# Side-chain changes in a minibinder against restriction endonuclease subunit R

A tyrosine projects from a helix at the centre of the binding site on restriction endonuclease subunit R from Bacteroidota, surrounded by a tryptophan, several aliphatic side chains and a rim of lysines. The candidates below each alter the working design, the best version so far of a 76-residue minibinder. All structures and outcomes are model predictions, untested by experiment.

Target sequence, possibly a single domain: MQLNFDNFNFQVKTENNRNIIFDIVRKKYVELTPEEWVRQHCLHQLIKNGFPPGRISVERNLPNSKKRYDVAYLNAEGKPSLLVECKAPKVVISQKTLNQVAGYISLWDVPNILLTNGLHHYFFSRINNKLEIVQEFPAISRISD

Starting binder: MSMIEALKELLKKAEENGVTDEEFAEEFEKFIEEYASDDVFKGLDYDDGLAIMMLLDMGFDADEVVEILLKARKSQ

Initially, binder helices 3 and 4 gather around that tyrosine, target Y104. Helix 3 also covers target V101, I113 and L115, while helix 4 meets target W108. Acidic binder residues pair with target K67, K87 and K96.

## D47E, L69V and L70E

With D47E, L69V and L70E, computed binding is essentially unchanged. The longer E47 exchanges a salt bridge to target K96 for hydrogen bonds to target S94 and T97, while binder D45 takes over the lysine. V69 still meets target Y104, and position 70 has no stable contact either way. The starting design is retained.

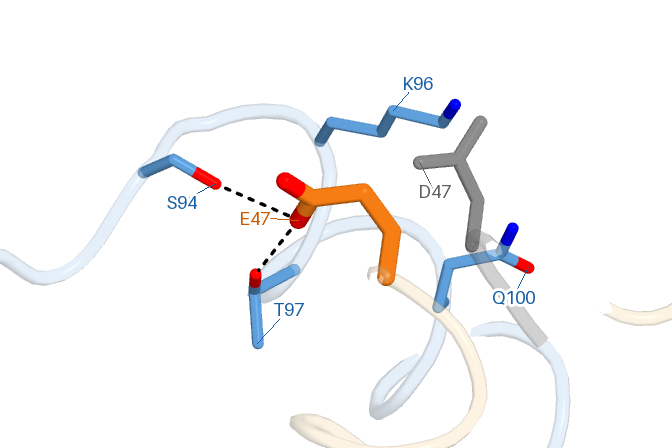
D47E beside target S94, K96, T97 and Q100, with the old side chain gray, the new one orange and target residues blue. In every panel, a dashed line is a polar contact in that particular model; a bond that most other predictions lack is treated as absent in the text.

## L44H, L50E and D63E

The candidate carrying L44H, L50E and D63E ranks far lower. The two leucines only graze target Y104 and T97, respectively, and D63 has no lasting partner. The altered binder cannot be placed reliably, and those sparse original contacts do not explain the loss.

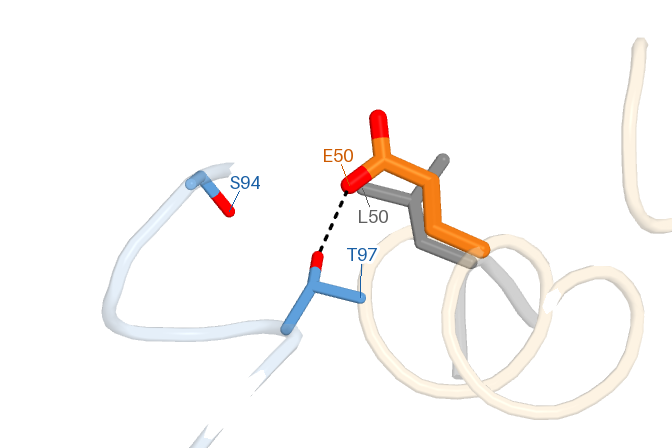
L50E near target S94 and T97.

## F60V, E64D and E67F

Computed binding goes down with F60V, E64D and E67F. D64 keeps the salt bridge to target K67 and joins F67 against target W108, but V60 loses a marginal contact with target V110. Binder M58 and K71 also leave target V101 and W108, respectively. These packing losses may outweigh the contacts gained around binder D45, D47 and D48.

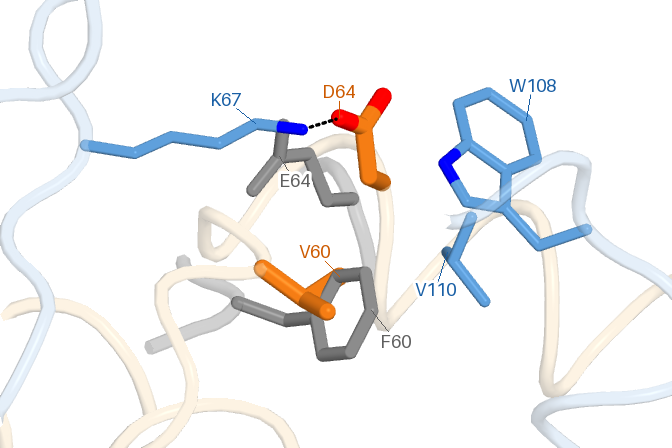
E64D and F60V with target K67, W108 and V110.

## G59Y, K71H and S75M

Together, G59Y, K71H and S75M have a strongly negative predicted effect, leaving no dependable bound arrangement. Beforehand, K71 rests on target W108, G59 skims target K67 and R68, and S75 skims target L107. The loop may need glycine's flexibility or small size, although that change is not isolated.

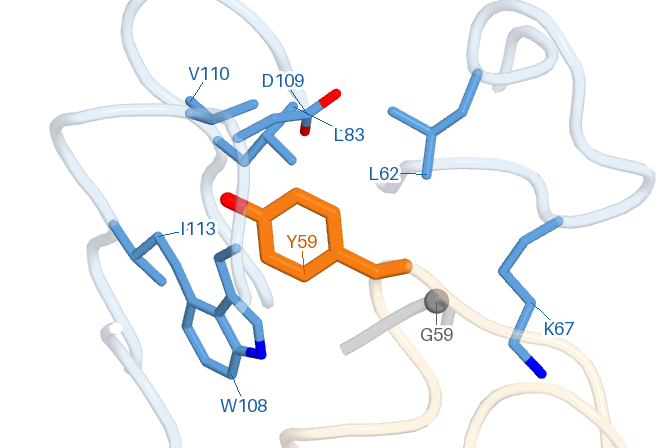
G59Y amid target K67, L83, W108, V110 and I113.

## F60Y, D63L and L69F

The combination of F60Y, D63L and L69F is expected to give a much weaker binder. In the working design, L69 lies against target Y104 and F60 brushes target K67 and V110. Larger side chains might crowd these sites, but the new binding geometry is too uncertain to tell.

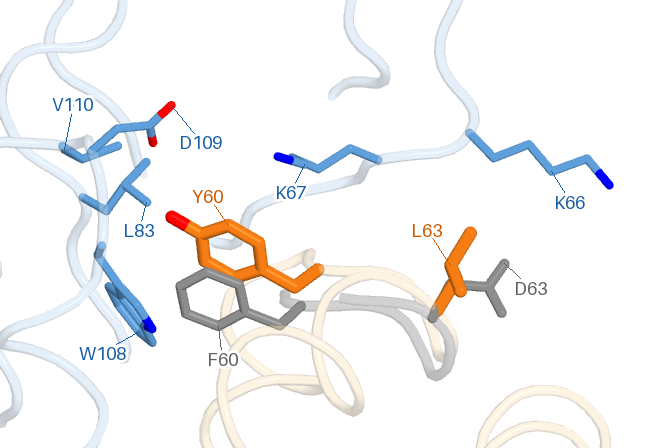
F60Y and D63L near target K67, L83, W108 and V110.

## M54I and L69A

With M54I and L69A, the design ranks lower. I54 keeps methionine's contacts with target V101 and L115 but not T97, and the small A69 no longer reaches target Y104. Binder M58 also loses target V101. Thinner hydrophobic coverage is a plausible cause, though neither change can be blamed alone.

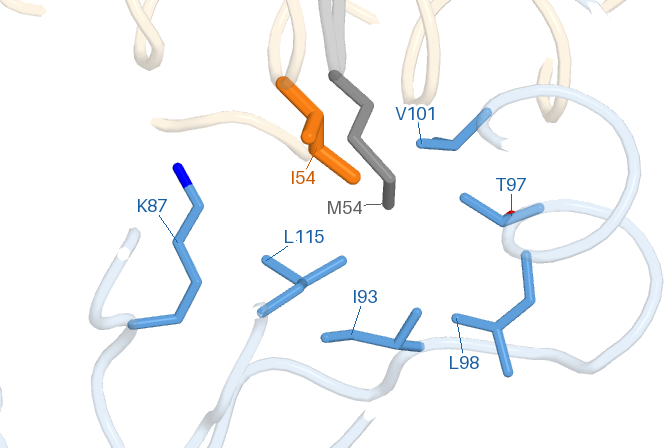
M54I among target I93, T97, V101 and L115.

## D47E, E64D and I68M

Computed binding goes up with D47E, E64D and I68M, and all three enter the working design. The flexible M68 adds target I105 to isoleucine's contacts with target Y104 and W108. E47 again hydrogen-bonds to target S94 and T97 as binder D45 pairs with target K96, and binder A51 gains target V101. These additions may more than repay the salt bridge to target K67 that D64 gives up.

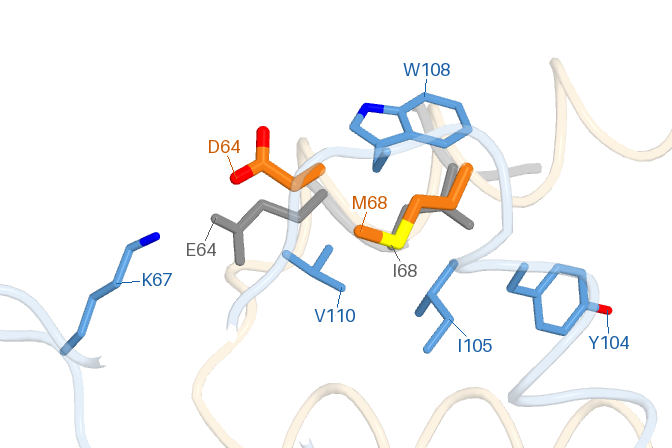
I68M and E64D with target K67, Y104, I105 and W108.

## F60I and M68V

Introducing F60I and M68V sends computed binding sharply down. F60 by now sits against target L83, V110 and I113, whereas I60 meets target W108 instead. V68 keeps both target aromatics but loses I105. The shorter, branched side chains appear to leave part of the hydrophobic surface uncovered.

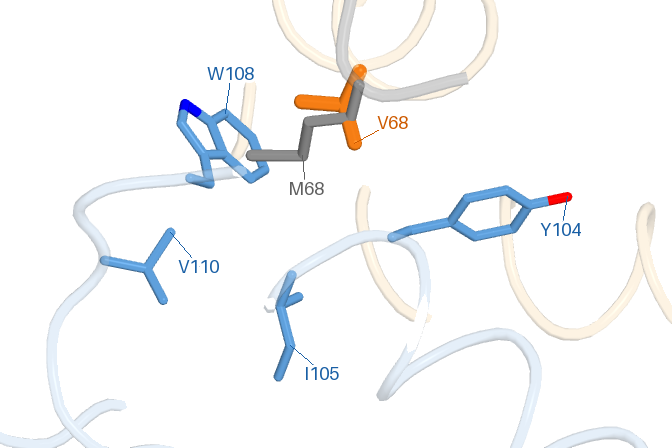
M68V beside target Y104, I105, W108 and V110.

## E47Q, D48S and M54S

The predicted effect of E47Q, D48S and M54S is large and negative. Q47 preserves glutamate's contacts, which points toward the serines. S48 loses the hydrogen bond to target Y104, and S54 trades packing against target T97 and L115 for a hydrogen bond to target K87, probably poor compensation for buried nonpolar surface.

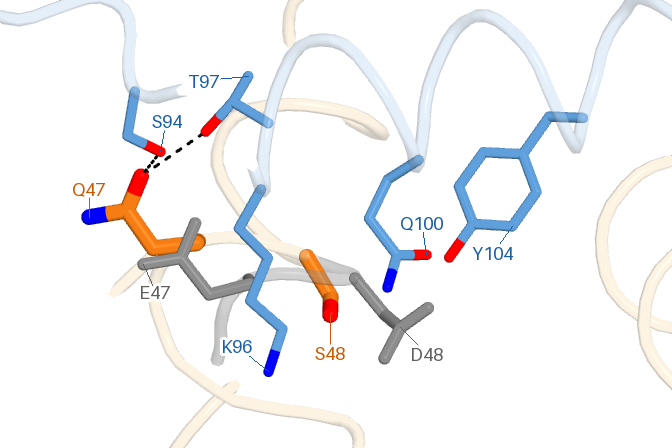
E47Q and D48S with target S94, K96, T97, Q100 and Y104.

## D57A, M68A and A72Y

A design with D57A, M68A and A72Y is expected to be a weaker binder. A57 removes a negative charge from beside target E85, but also the salt bridge to target K87. A68 retains target W108 while losing Y104 and I105. The added contact between Y72 and target G103 apparently does not make up the difference.

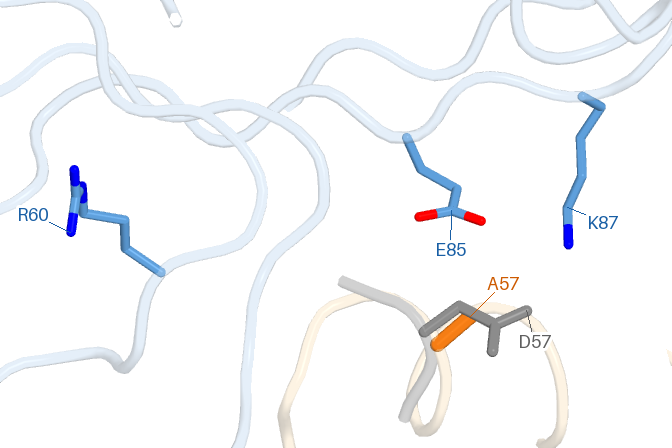
D57A near target R60, E85 and K87.

## M58I, L69V and L70E

The candidate with M58I, L69V and L70E ranks higher and becomes the working design. I58 adds target L83 to methionine's contacts with target E85, I113 and L115. V69 stays on target Y104, and E70 has no stable partner. Because those two changes belonged to an earlier neutral candidate, isoleucine's fit against the target strands is the likeliest explanation.

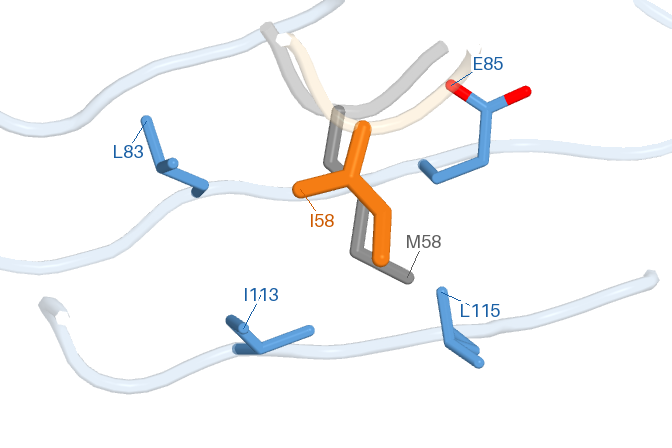
M58I against target L83, E85, I113 and L115.

## E47K, D57F and E67Q

Computed binding falls steeply with E47K, D57F and E67Q, and no trustworthy complex emerges. The replaced acids lie against target K96, K87 and W108, respectively. Reversing the charge beside the first lysine and removing the salt bridge to the second probably spoil the electrostatic match.

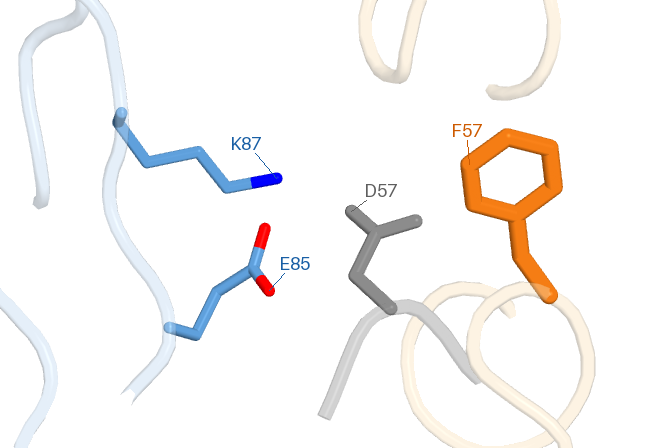
D57F, superimposed on the earlier design's pose, beside target E85 and K87.

## D48S, M54L and M68L

Combining D48S, M54L and M68L has a negative predicted effect. S48 hydrogen-bonds to target Q100 rather than Y104. M54 spans target I93, T97, V101 and L115, of which leucine keeps only V101. L68 meets target W108 just as methionine does at this stage, so the visible losses lie on binder helix 3.

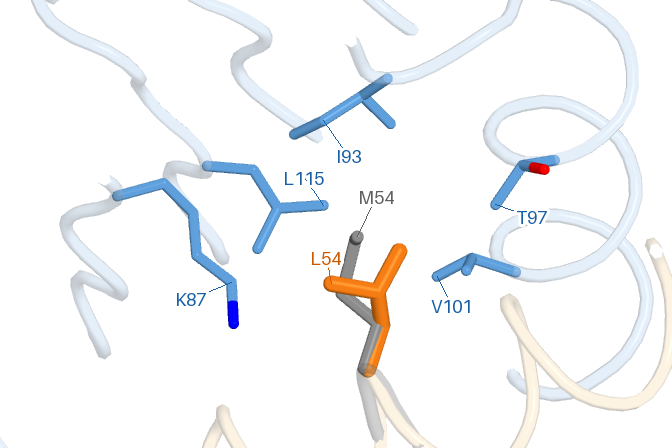
M54L among target I93, T97, V101 and L115.

## D21N, M54S and F60Y

After D21N, M54S and F60Y, the design ranks lower. The neutral N21 forfeits a salt bridge to target K87, S54 scarcely reaches the patch that methionine covers, and Y60 keeps target V110 but loses I113. Any of these losses could contribute.

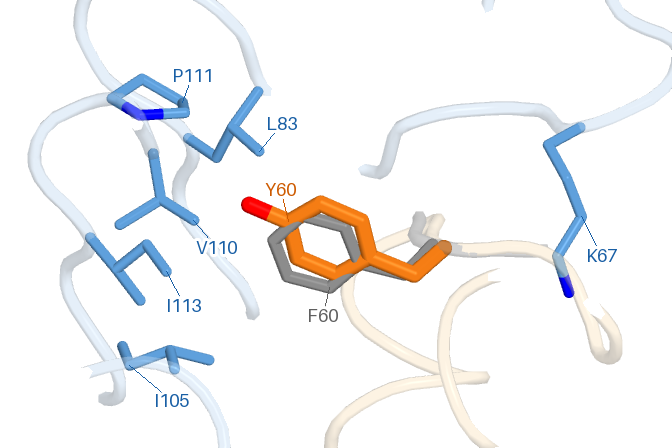
F60Y near target L83, I105, V110 and I113.

## E15A, M68I and V69A

The changes E15A, M68I and V69A are expected to produce a far weaker binder, whose placement is uncertain. In the working design, M68 contacts target W108, V69 contacts target Y104, and E15 grazes target K67. Shortening both helix 4 side chains may loosen the fit around the aromatics.

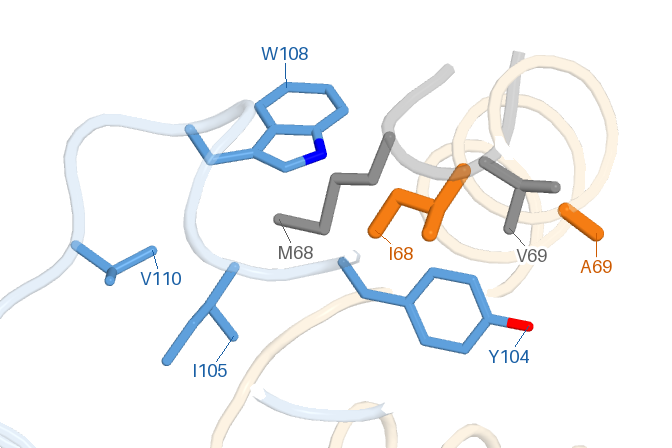
M68I and V69A with target Y104, I105 and W108.

## L50I and M54I

With L50I and M54I, computed binding goes up, and both changes are carried forward. I50 settles against target T97, which leucine only brushes. I54 keeps target V101 and L115 but releases I93 and T97. M54I ranked lower earlier alongside L69A; here it may succeed because I50 covers the vacated threonine and V69 still reaches target Y104.

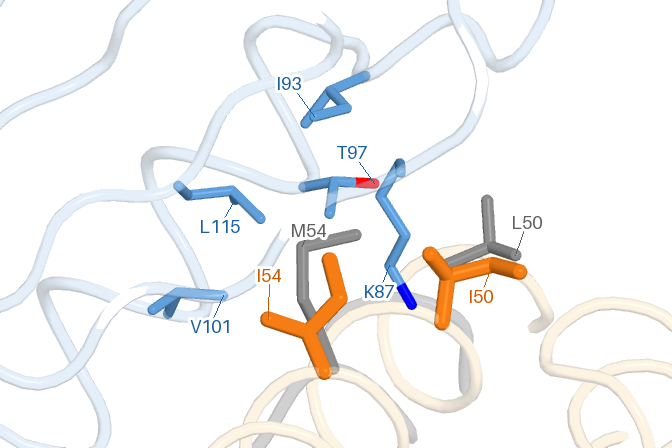
M54I and L50I beside target I93, T97, V101 and L115.

## L44K, L55F and I58L

The candidate bearing L44K, L55F and I58L ranks far lower and has no reliable bound structure. Before the changes, L55 fits against target Y104 and I105, I58 covers target L83, E85 and I113, and L44 lightly touches target Y104. Altered shapes in the interface core may disrupt packing, although the new lysine could also matter.

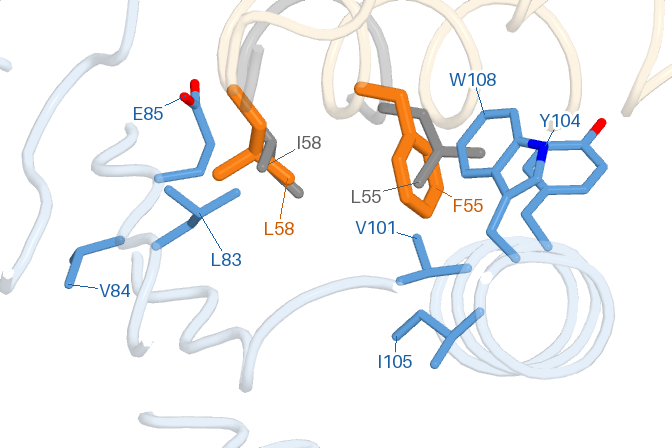
I58L and L55F among target L83, E85, V101, Y104 and I105.

## The resulting design and the target's preferences

The best design carries D47E, L50I, M54I, M58I, E64D, I68M, L69V and L70E. It ranks far above the start, with a confidently predicted interface.

Final sequence: MSMIEALKELLKKAEENGVTDEEFAEEFEKFIEEYASDDVFKGLDYEDGIAIMILLDIGFDADDVVEMVEKARKSQ

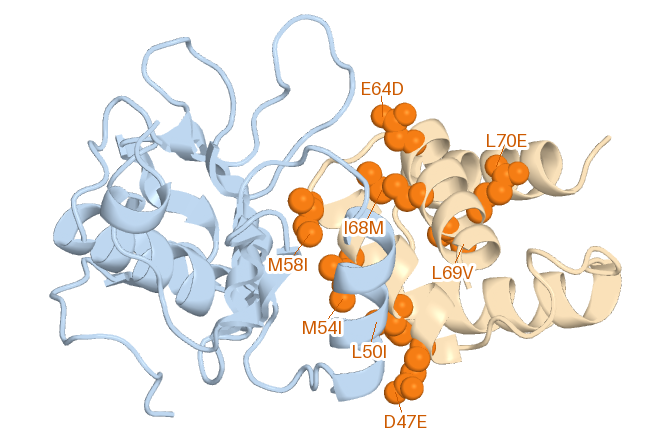
The final complex, with the target pale blue, the binder pale orange and side chains that differ from the start as orange spheres.

Since changes always come in groups, preferences at single positions remain inferences. The predictions favor an aliphatic face on binder helix 3: I50 against target T97, A51 and I54 over target V101, L55 against target Y104 and I105, and I58 on target L83 and I113. Binder F60 extends this surface to target V110. On helix 4, they favor a flexible methionine at 68 against target Y104 and W108, and valine or leucine at 69 to reach the tyrosine.

Around this core, the predictions favor acidic binder residues: E15 for target K67, D21 and D57 for target K87, and D45 for target K96, with E47 hydrogen-bonding to target S94 and D48 to target Q100 and Y104. They disfavor combinations that place serine at binder position 48 or 54, put alanine at 68 or 69, replace G59 or F60, or remove the acids facing the target's lysines.